Minibinder design against a Brachyspira PepSY-like domain-containing protein

Target sequence: MQLSSIPQNAQNFIKQHFANVKVTFIERDWEDIEVYLENGTQIDFFPNGDWKEVKCYGNMPATILPANVMNTIRRTYPNAAIIKIEKQFTIFEIKLNNMMELYVDNNGQLLGQKWDD

Starting binder sequence: SMSKKEIKEELKKILKEVKELYLEVEGDKEAALRMHLITKDIRKAIKNPSEKSLEEIKEKLKELRELVEEVKKKRKQ

Predicted complex (target, then binder):
């Protein structure tokens, strides 16, 4: 499956946040579009091309999440790195390298957190 | 007893219902969080279907329906 065959907004997302990283593989899982990058990053998109999940080892771009959501994460765990982000229904789920999961709304309100053991 | 295929199809129907319920109560933060969490459970169950996981998800769906009705009732006041 070629990059040009996925929705334009998904293509733009990859160009905007992962400009210097080549796409190695694209496939469609029953509902989702799964994109694999050469650095091991995986990006899942909803069928309409909106981003659903980003798993990124080492260098999660700071520009994907809204600034207010990023501020909440940094206030809560200022020294932890983000390794996975996921969204649906205006809820952001953030997995940190300290094994915590945070749930933040689109206004930056922390709704909850749990240890992901 | 249900086959793996039948369980997957039921889970997909439940996922569709959750998406429809979301539209009924847009803006409610508690409902949105519950819908996010049940959707994550549904997607996990589709990858490894079992009657136990389907039963657990049906129970969560029942609770979600009750929450949606409470939100709708409060909005009408």
């Amino acid at each position: 499956m070629q990059l040009s065959s996925i929705p334009q907004n998904a293509q733009n997302f990859i160009k905007q946040h992962f400009a210097n990283v080549k796409v190695t593989f694209i496939e469609r899982d029953w509902e989702d579009i799964e994109v694999y990058l050469e650095n091991g990053t995986q990006i899942d998109f909803f069928p309409n091309g909106d981003w659903k999940e980003v798993k990124c080892y080492g260098n999660m771009p700071a520009t994907i999440l809204p600034a207010n959501v990023m501020n909440t994460i940094r206030r809560t765990y200022p020294n932890a790195a983000i390794i996975k982000i996921e969204k649906q229904f205006t809820i952001f789920e953030i997995k940190l390298n300290n094994m915590m999961e945070l749930y933040v709304d689109n206004n930056g309100q922390l709704l909850g957190q749990k240890w992901d053991d | 007893s249900m086959s793996k295929k039948e369980i997957k199809e039921e889970l997909k129907k439940i996922l569709k219902e959750v998406k429809e319920l979301y539209l009924e109560v847009e803006g409610d933060k508690e409902a949105a969080l519950r819908m996010h969490l049940i959707t994550k459970d549904i997607r996990k169950a589709i990858k490894n279907p079992s009657e136990k996981s389907l039963e657990e998800i049906k129970e969560k769906l029942k609770e979600l329906r009750e929450l949606v009705e409470e939100v709708k009732k409060k909005r009408k006041q």

All structures and mutation effects described here came from computational prediction, not from measurement.

Round 1. Y22D and K29E together were predicted to destabilize the complex severely relative to the starting design, the first reference. Binder Tyr22 had rested against target Phe89, and Lys29 had formed a salt bridge with target Asp105. The mutant could not be placed reliably. Losing an aromatic contact and putting a negative charge beside Asp105 were both plausible causes.

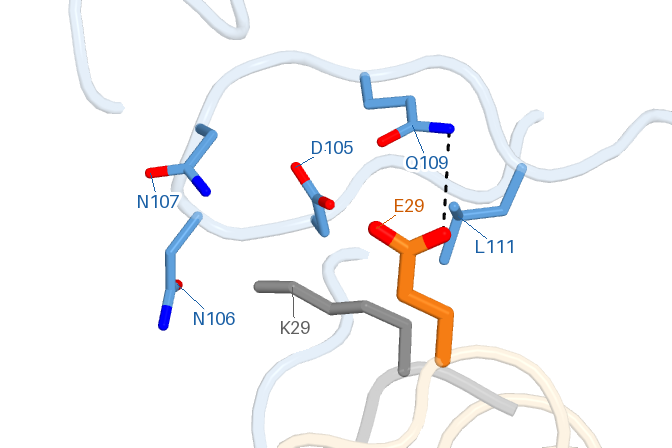
K29E near target Asp105, Asn106 and Leu111, with the old side chain gray, the new one orange and target residues blue. Dashes in these pictures mark polar contacts in a single prediction; the description keeps to bonds found in a majority of the models.

Round 2. K12W with K19W was expected to reduce affinity sharply. In the reference, Lys12 lay against target Trp30, while Lys19 touched target Phe89 and paired with Glu31. No dependable binding mode emerged for the mutant. Two rigid indoles may have been too bulky for sites suited to flexible lysines.

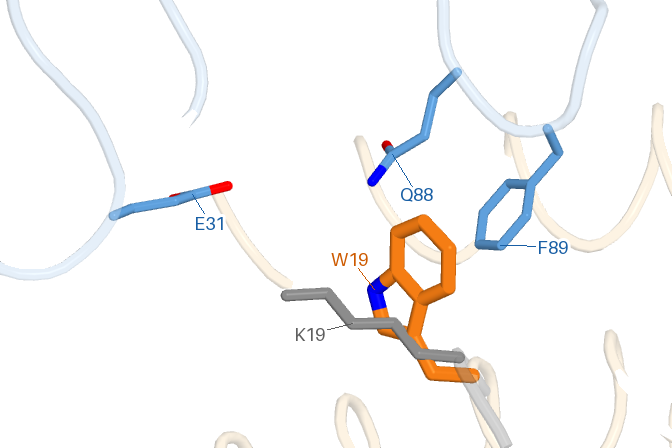
K19W beside target Glu31, Gln88 and Phe89.

Round 3. The binder carrying L37N and R43K was predicted to bind far worse. Leu37 had contacted target Tyr103, and Arg43 had hydrogen-bonded to target Gln88. The mutant's position was uncertain, but asparagine, polar and a poor helix former, seemed an unlikely substitute for leucine against an aromatic ring.

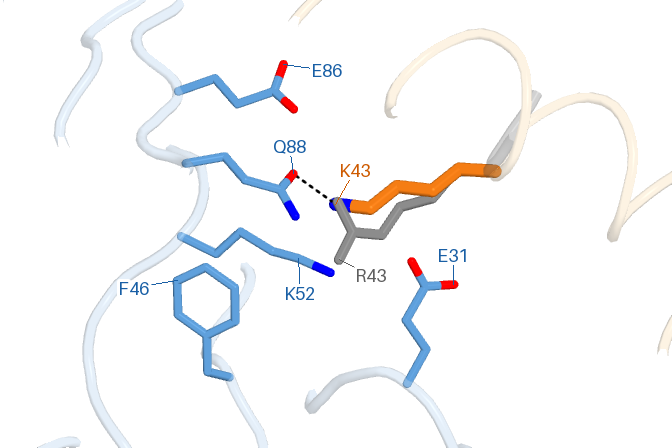
R43K among target Glu31, Lys52, Glu86 and Gln88.

Round 4. Combining K12W with L37H was predicted to be strongly deleterious. The mutations altered the contacts with target Trp30 and Tyr103, respectively, and left no trustworthy model of the complex. Each position had already changed in an unfavorable pair, so neither could be singled out.

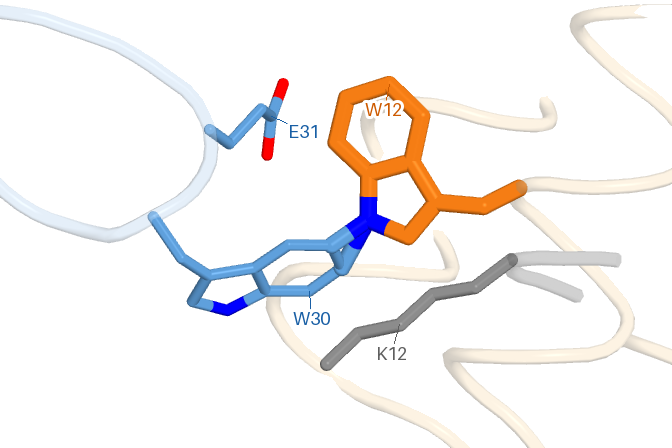
K12W next to target Trp30 and Glu31.

Round 5. L15F and A32I were predicted to weaken binding greatly. Binder Phe15 kept leucine's contact with target Trp30 and added Glu31, while Ile32 reached target Phe89 as well as Ile91. However, binder Lys19 lost its salt bridge to Glu31, and Lys29 stopped packing against target Asp105. The larger side chains may have disturbed the fit of their neighbors.

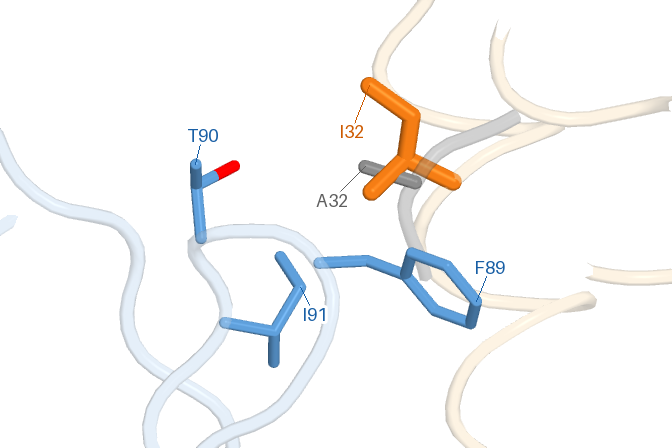
A32I facing target Phe89, Thr90 and Ile91.

Round 6. M35A with H36F was predicted to stabilize the complex, and this design became the reference. His36 had touched target Ile91 and hydrogen-bonded to Glu93. Phe36 gave up that bond but lay across target Glu86, Lys87, Gln88, Ile91, Glu93 and Tyr103, while Ala35 retained methionine's contact with target Phe89. The phenyl ring probably suited this strand surface, where even polar side chains offer nonpolar stems, although the two mutations were not tested apart.

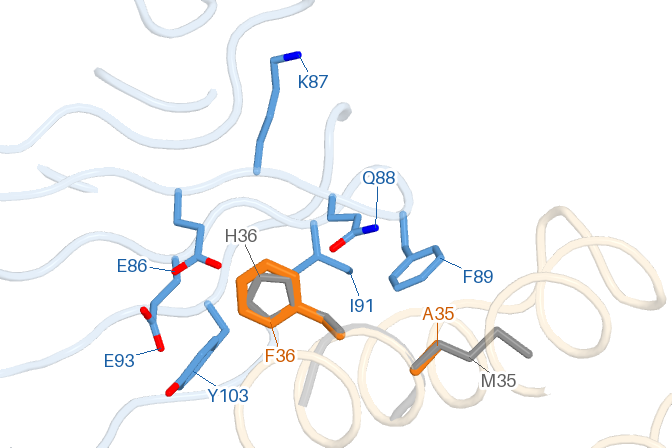
H36F and M35A with target Glu86, Gln88, Phe89, Ile91, Glu93 and Tyr103.

Round 7. K12V plus F36Y was expected to reduce affinity. Binder Tyr36 kept all of phenylalanine's partners and added a hydrogen bond to target Glu93, whereas Val12 only grazed target Trp30. Thinner coverage of Trp30, or the cost of stripping water from the new hydroxyl, may have outweighed that bond.

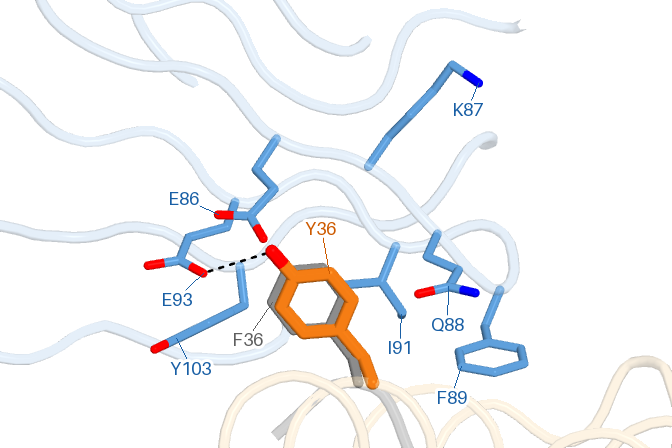
F36Y among target Glu86, Gln88, Ile91, Glu93 and Tyr103.

Round 8. K29S and R43Y were predicted to destabilize the complex substantially. Lys29 and Arg43 had formed salt bridges with target Asp105 and Asp32, respectively. Ser29 made only glancing contacts, and Tyr43 leaned on target Phe46 and Gln88 instead. Binder Ala35 also lost target Phe89, and Leu33 lost Ile91, suggesting that the central packing had loosened.

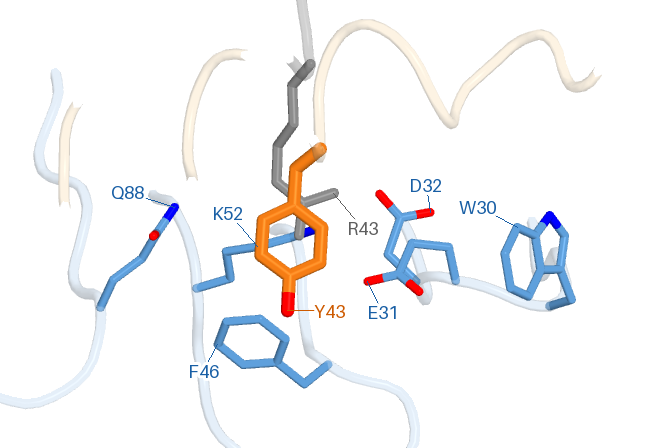
R43Y near target Asp32, Phe46, Lys52 and Gln88.

Round 9. With K19T and L33E, the design was predicted to bind worse. The short Thr19 scarcely reached target Phe89, against which lysine had lain. Leu33 had covered target Ile91 and Tyr103, but Glu33 touched only Leu111. A carboxylate was probably a poor match for this hydrophobic patch, though either loss could have mattered.

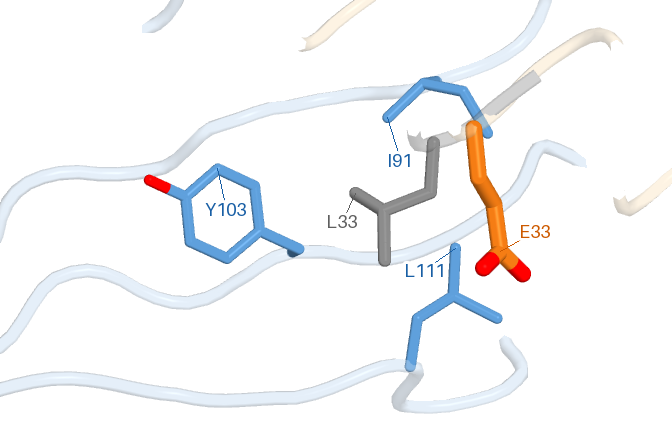
L33E beside target Ile91, Tyr103 and Leu111.

Round 10. The pair A32R and A35Y was predicted to be highly deleterious. In the reference, these alanines sat against target Ile91 and Phe89, respectively. No reliable arrangement was found for the mutant, possibly because the large replacements prevented the binder's second helix from approaching closely.

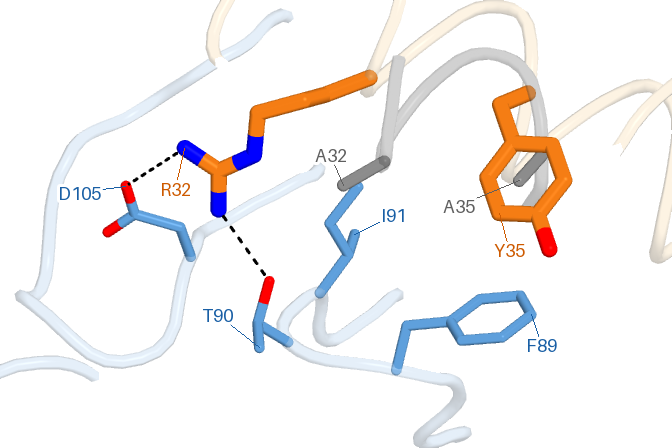
A32R and A35Y near target Phe89, Thr90, Ile91 and Asp105.

Round 11. L15Y together with Y22F was expected to enhance affinity, and both were carried into the new reference. Binder Tyr15 preserved leucine's contact with target Trp30 and added hydrogen bonds to Glu31 and Gln88. Phe22 stayed against target Phe89, as tyrosine had. A ring with a polar tip plausibly suited the mixed surroundings of position 15. Phenylalanine there in round 5 could not make those bonds, but the accompanying mutations differed, so the hydroxyl's contribution remained an inference.

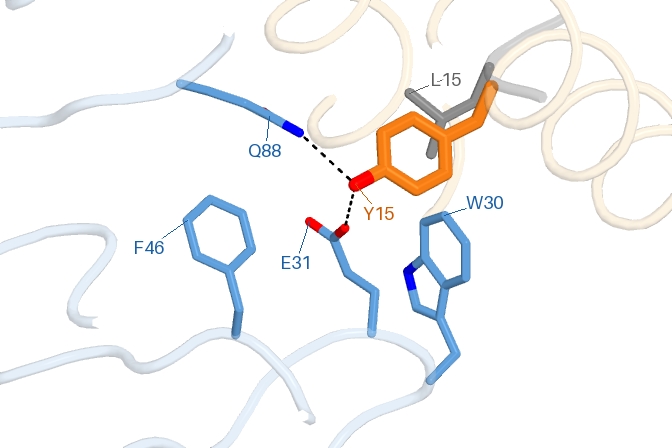
L15Y with target Trp30, Glu31, Phe46 and Gln88.

Round 12. K12V and F22S were predicted to weaken binding considerably. Val12 still touched target Trp30 and Ser22 still touched target Phe89, but binder Tyr15 lost its hydrogen bond to target Gln88. Serine offers much less nonpolar surface than phenylalanine, which may explain part of the decline, although Val12 had also featured in an unfavorable pair in round 7.

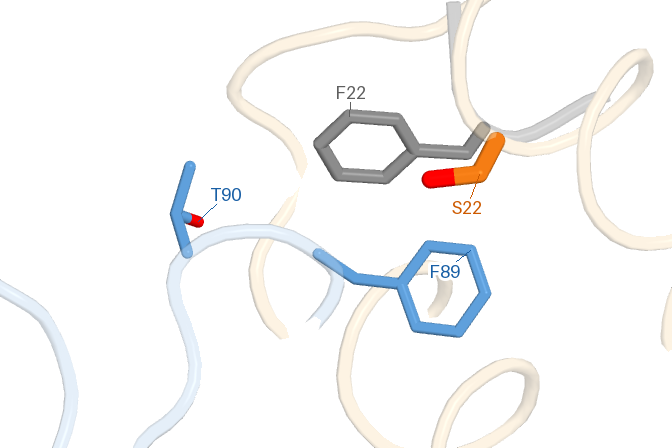
F22S next to target Phe89 and Thr90.

Round 13. F36W with K40Y was predicted to destabilize the complex markedly. Binder Phe36 had occupied the center of the interface, and Lys40 had formed salt bridges with target Glu86 and Glu93. The mutant's placement was unresolved. Tryptophan may have overfilled the site, and tyrosine could not supply lysine's positive charge.

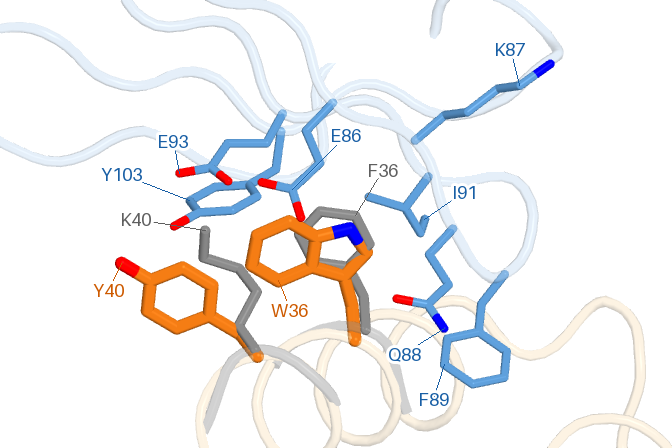
F36W and K40Y among target Glu86, Gln88, Ile91, Glu93 and Tyr103.

Round 14. A large reduction in affinity was expected from K40N and R43I. In the reference, Lys40 paired with target Glu86 and Glu93, and Arg43 with Glu31 and Glu86. The mutant had no convincing binding mode. Despite the nearby target Lys52 and Lys84, this region appeared to favor positive charge on the binder.

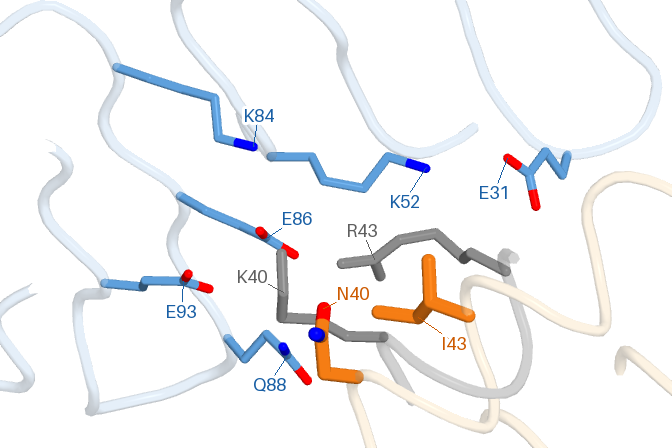
R43I and K40N near target Glu31, Lys52, Lys84, Glu86 and Glu93.

Round 15. V18I and R43K were predicted to be about neutral, so the reference was kept. Ile18 touched target Phe89 just as valine had. Lys43 exchanged arginine's partners for salt bridges with target Asp32, Asp44 and Glu53, suggesting that charge mattered more than the exact pairing. This also pointed to L37N as the likelier problem in round 3, albeit in a different background.

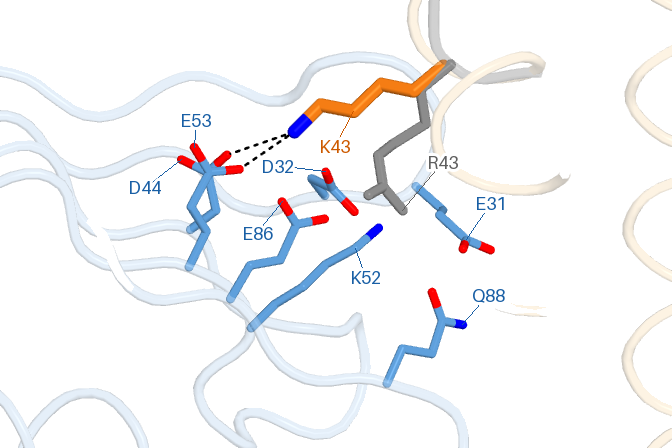
R43K with target Glu31, Asp32, Asp44, Glu53 and Glu86.

Round 16. The F36H, K74E design was predicted to bind worse. The restored His36 hydrogen-bonded to target Glu93 and the Gln88 backbone, but of phenylalanine's broad packing it retained only Ile91. Binder position 74, on the third helix, made no lasting target contact before or after. Histidine was therefore the more probable cause, consistent with round 6.

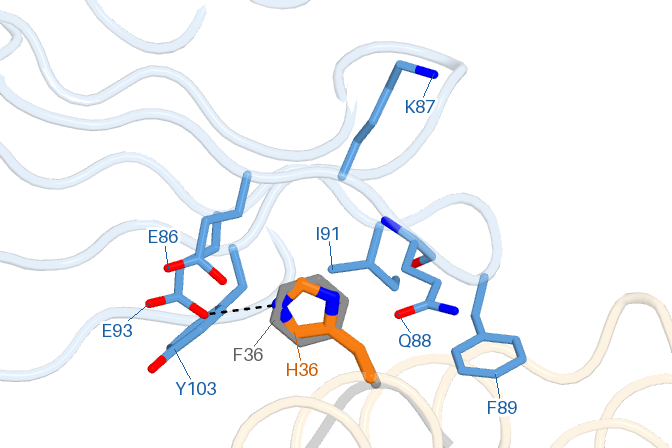
F36H beside target Gln88, Ile91, Glu93 and Tyr103.

Round 17. A35E with F36L was predicted to be very deleterious. Glu35 went beyond alanine's contact with target Phe89, hydrogen-bonding to its backbone and to Thr90. Leu36 kept target Ile91, Glu93 and Tyr103 but no longer reached Glu86, Lys87 or Gln88. The binder shifted, and its Tyr15 lost target Trp30 and Gln88. The new hydrogen bonds apparently did not compensate for these losses.

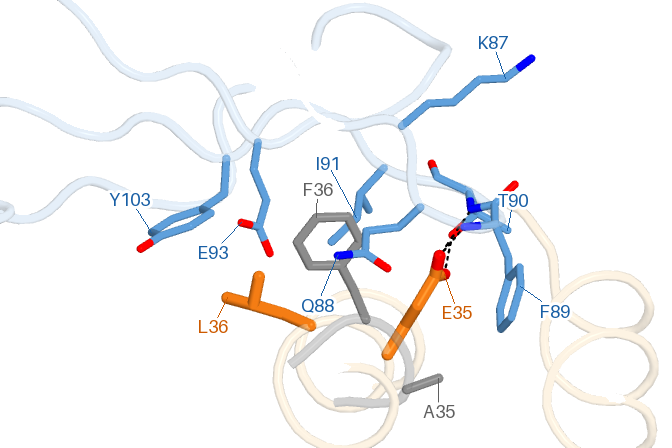
F36L and A35E with target Gln88, Phe89, Thr90, Ile91 and Tyr103.

Round 18. T39Y and K40R were predicted to weaken binding drastically. Thr39 had touched target Phe89, and Lys40 had bridged target Glu86 and Glu93. The mutant could not be positioned with confidence. Since arginine preserved the charge, crowding by Tyr39 was a reasonable suspicion, but a specific need for lysine could not be excluded.

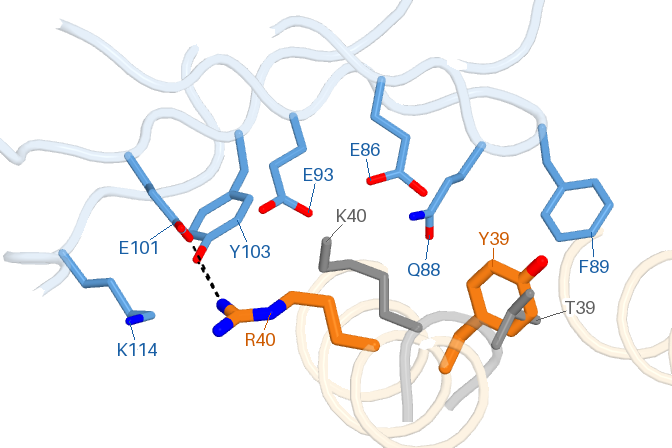
K40R and T39Y near target Glu86, Gln88, Phe89 and Glu93.

Round 19. K29S with T39S was expected to enhance affinity, and this design replaced the reference. Ser29 traded lysine's salt bridge with target Asp105 for a hydrogen bond and also touched Leu111. Ser39 kept threonine's contact with target Phe89 and gained a hydrogen bond to Gln88. Small hydroxyl-bearing side chains may have allowed a close fit at both sites. In hindsight, R43Y was the likelier liability in round 8.

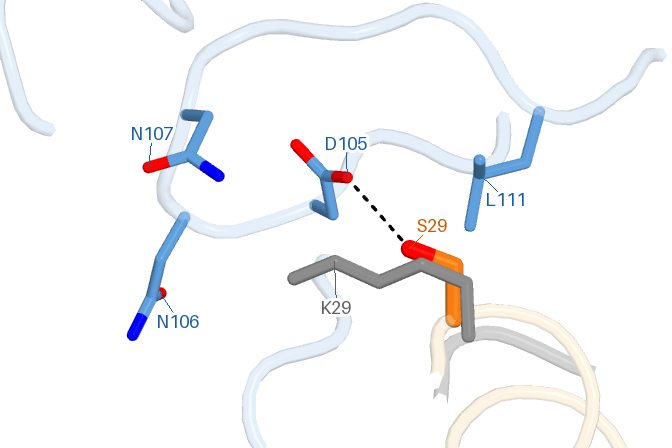
K29S beside target Asp105, Asn106 and Leu111.

The round 19 design was the best overall, combining L15Y, Y22F, K29S, M35A, H36F and T39S. Its interface was modelled with confidence, and it was predicted to bind far better than the starting design.

Final binder sequence: SMSKKEIKEELKKIYKEVKELFLEVEGDSEAALRAFLISKDIRKAIKNPSEKSLEEIKEKLKELRELVEEVKKKRKQ

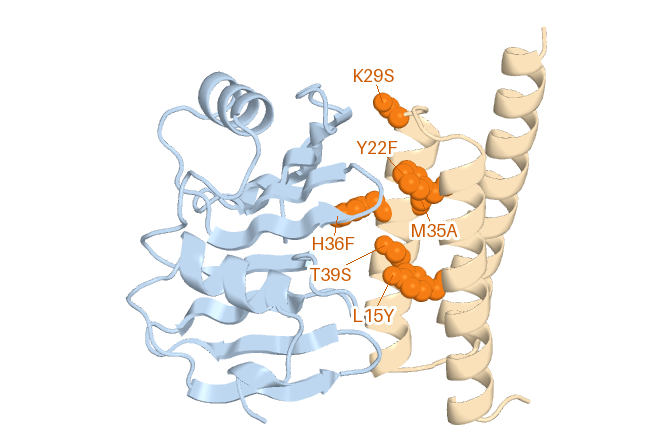
The final complex, with the target pale blue, the binder pale orange and side chains that differ from the start as orange spheres.

The predictions favored a binder that covered the target's loop aromatics, Trp30 and Phe89, and the strand surface around Ile91 and Tyr103. On the binder's second helix, Phe36 formed the center, supported by hydrophobic Leu33 and Leu37, with small residues at 32, 35 and 39 close to target Ile91 and Phe89. On the first helix, Tyr15 combined packing on Trp30 with a hydrogen bond to target Gln88, Phe22 and Val18 met Phe89, and the long stems of Lys12 and Lys19 added coverage. Binder Ile42 and Ile46 also touched Trp30.

Among polar contacts, the models preferred lysine at binder position 40 and arginine or lysine at 43, facing the target's acidic residues. Serine was sufficient at 29, opposite target Asp105. Because mutations came in pairs, individual preferences remained inferences, but the predictions argued against bulky residues at 32, 35 and 39, acidic residues at 22, 29 and 33, polar replacements for Leu37, removal of positive charge at 40 or 43, and trading the broad packing of Phe36 for hydrogen bonds.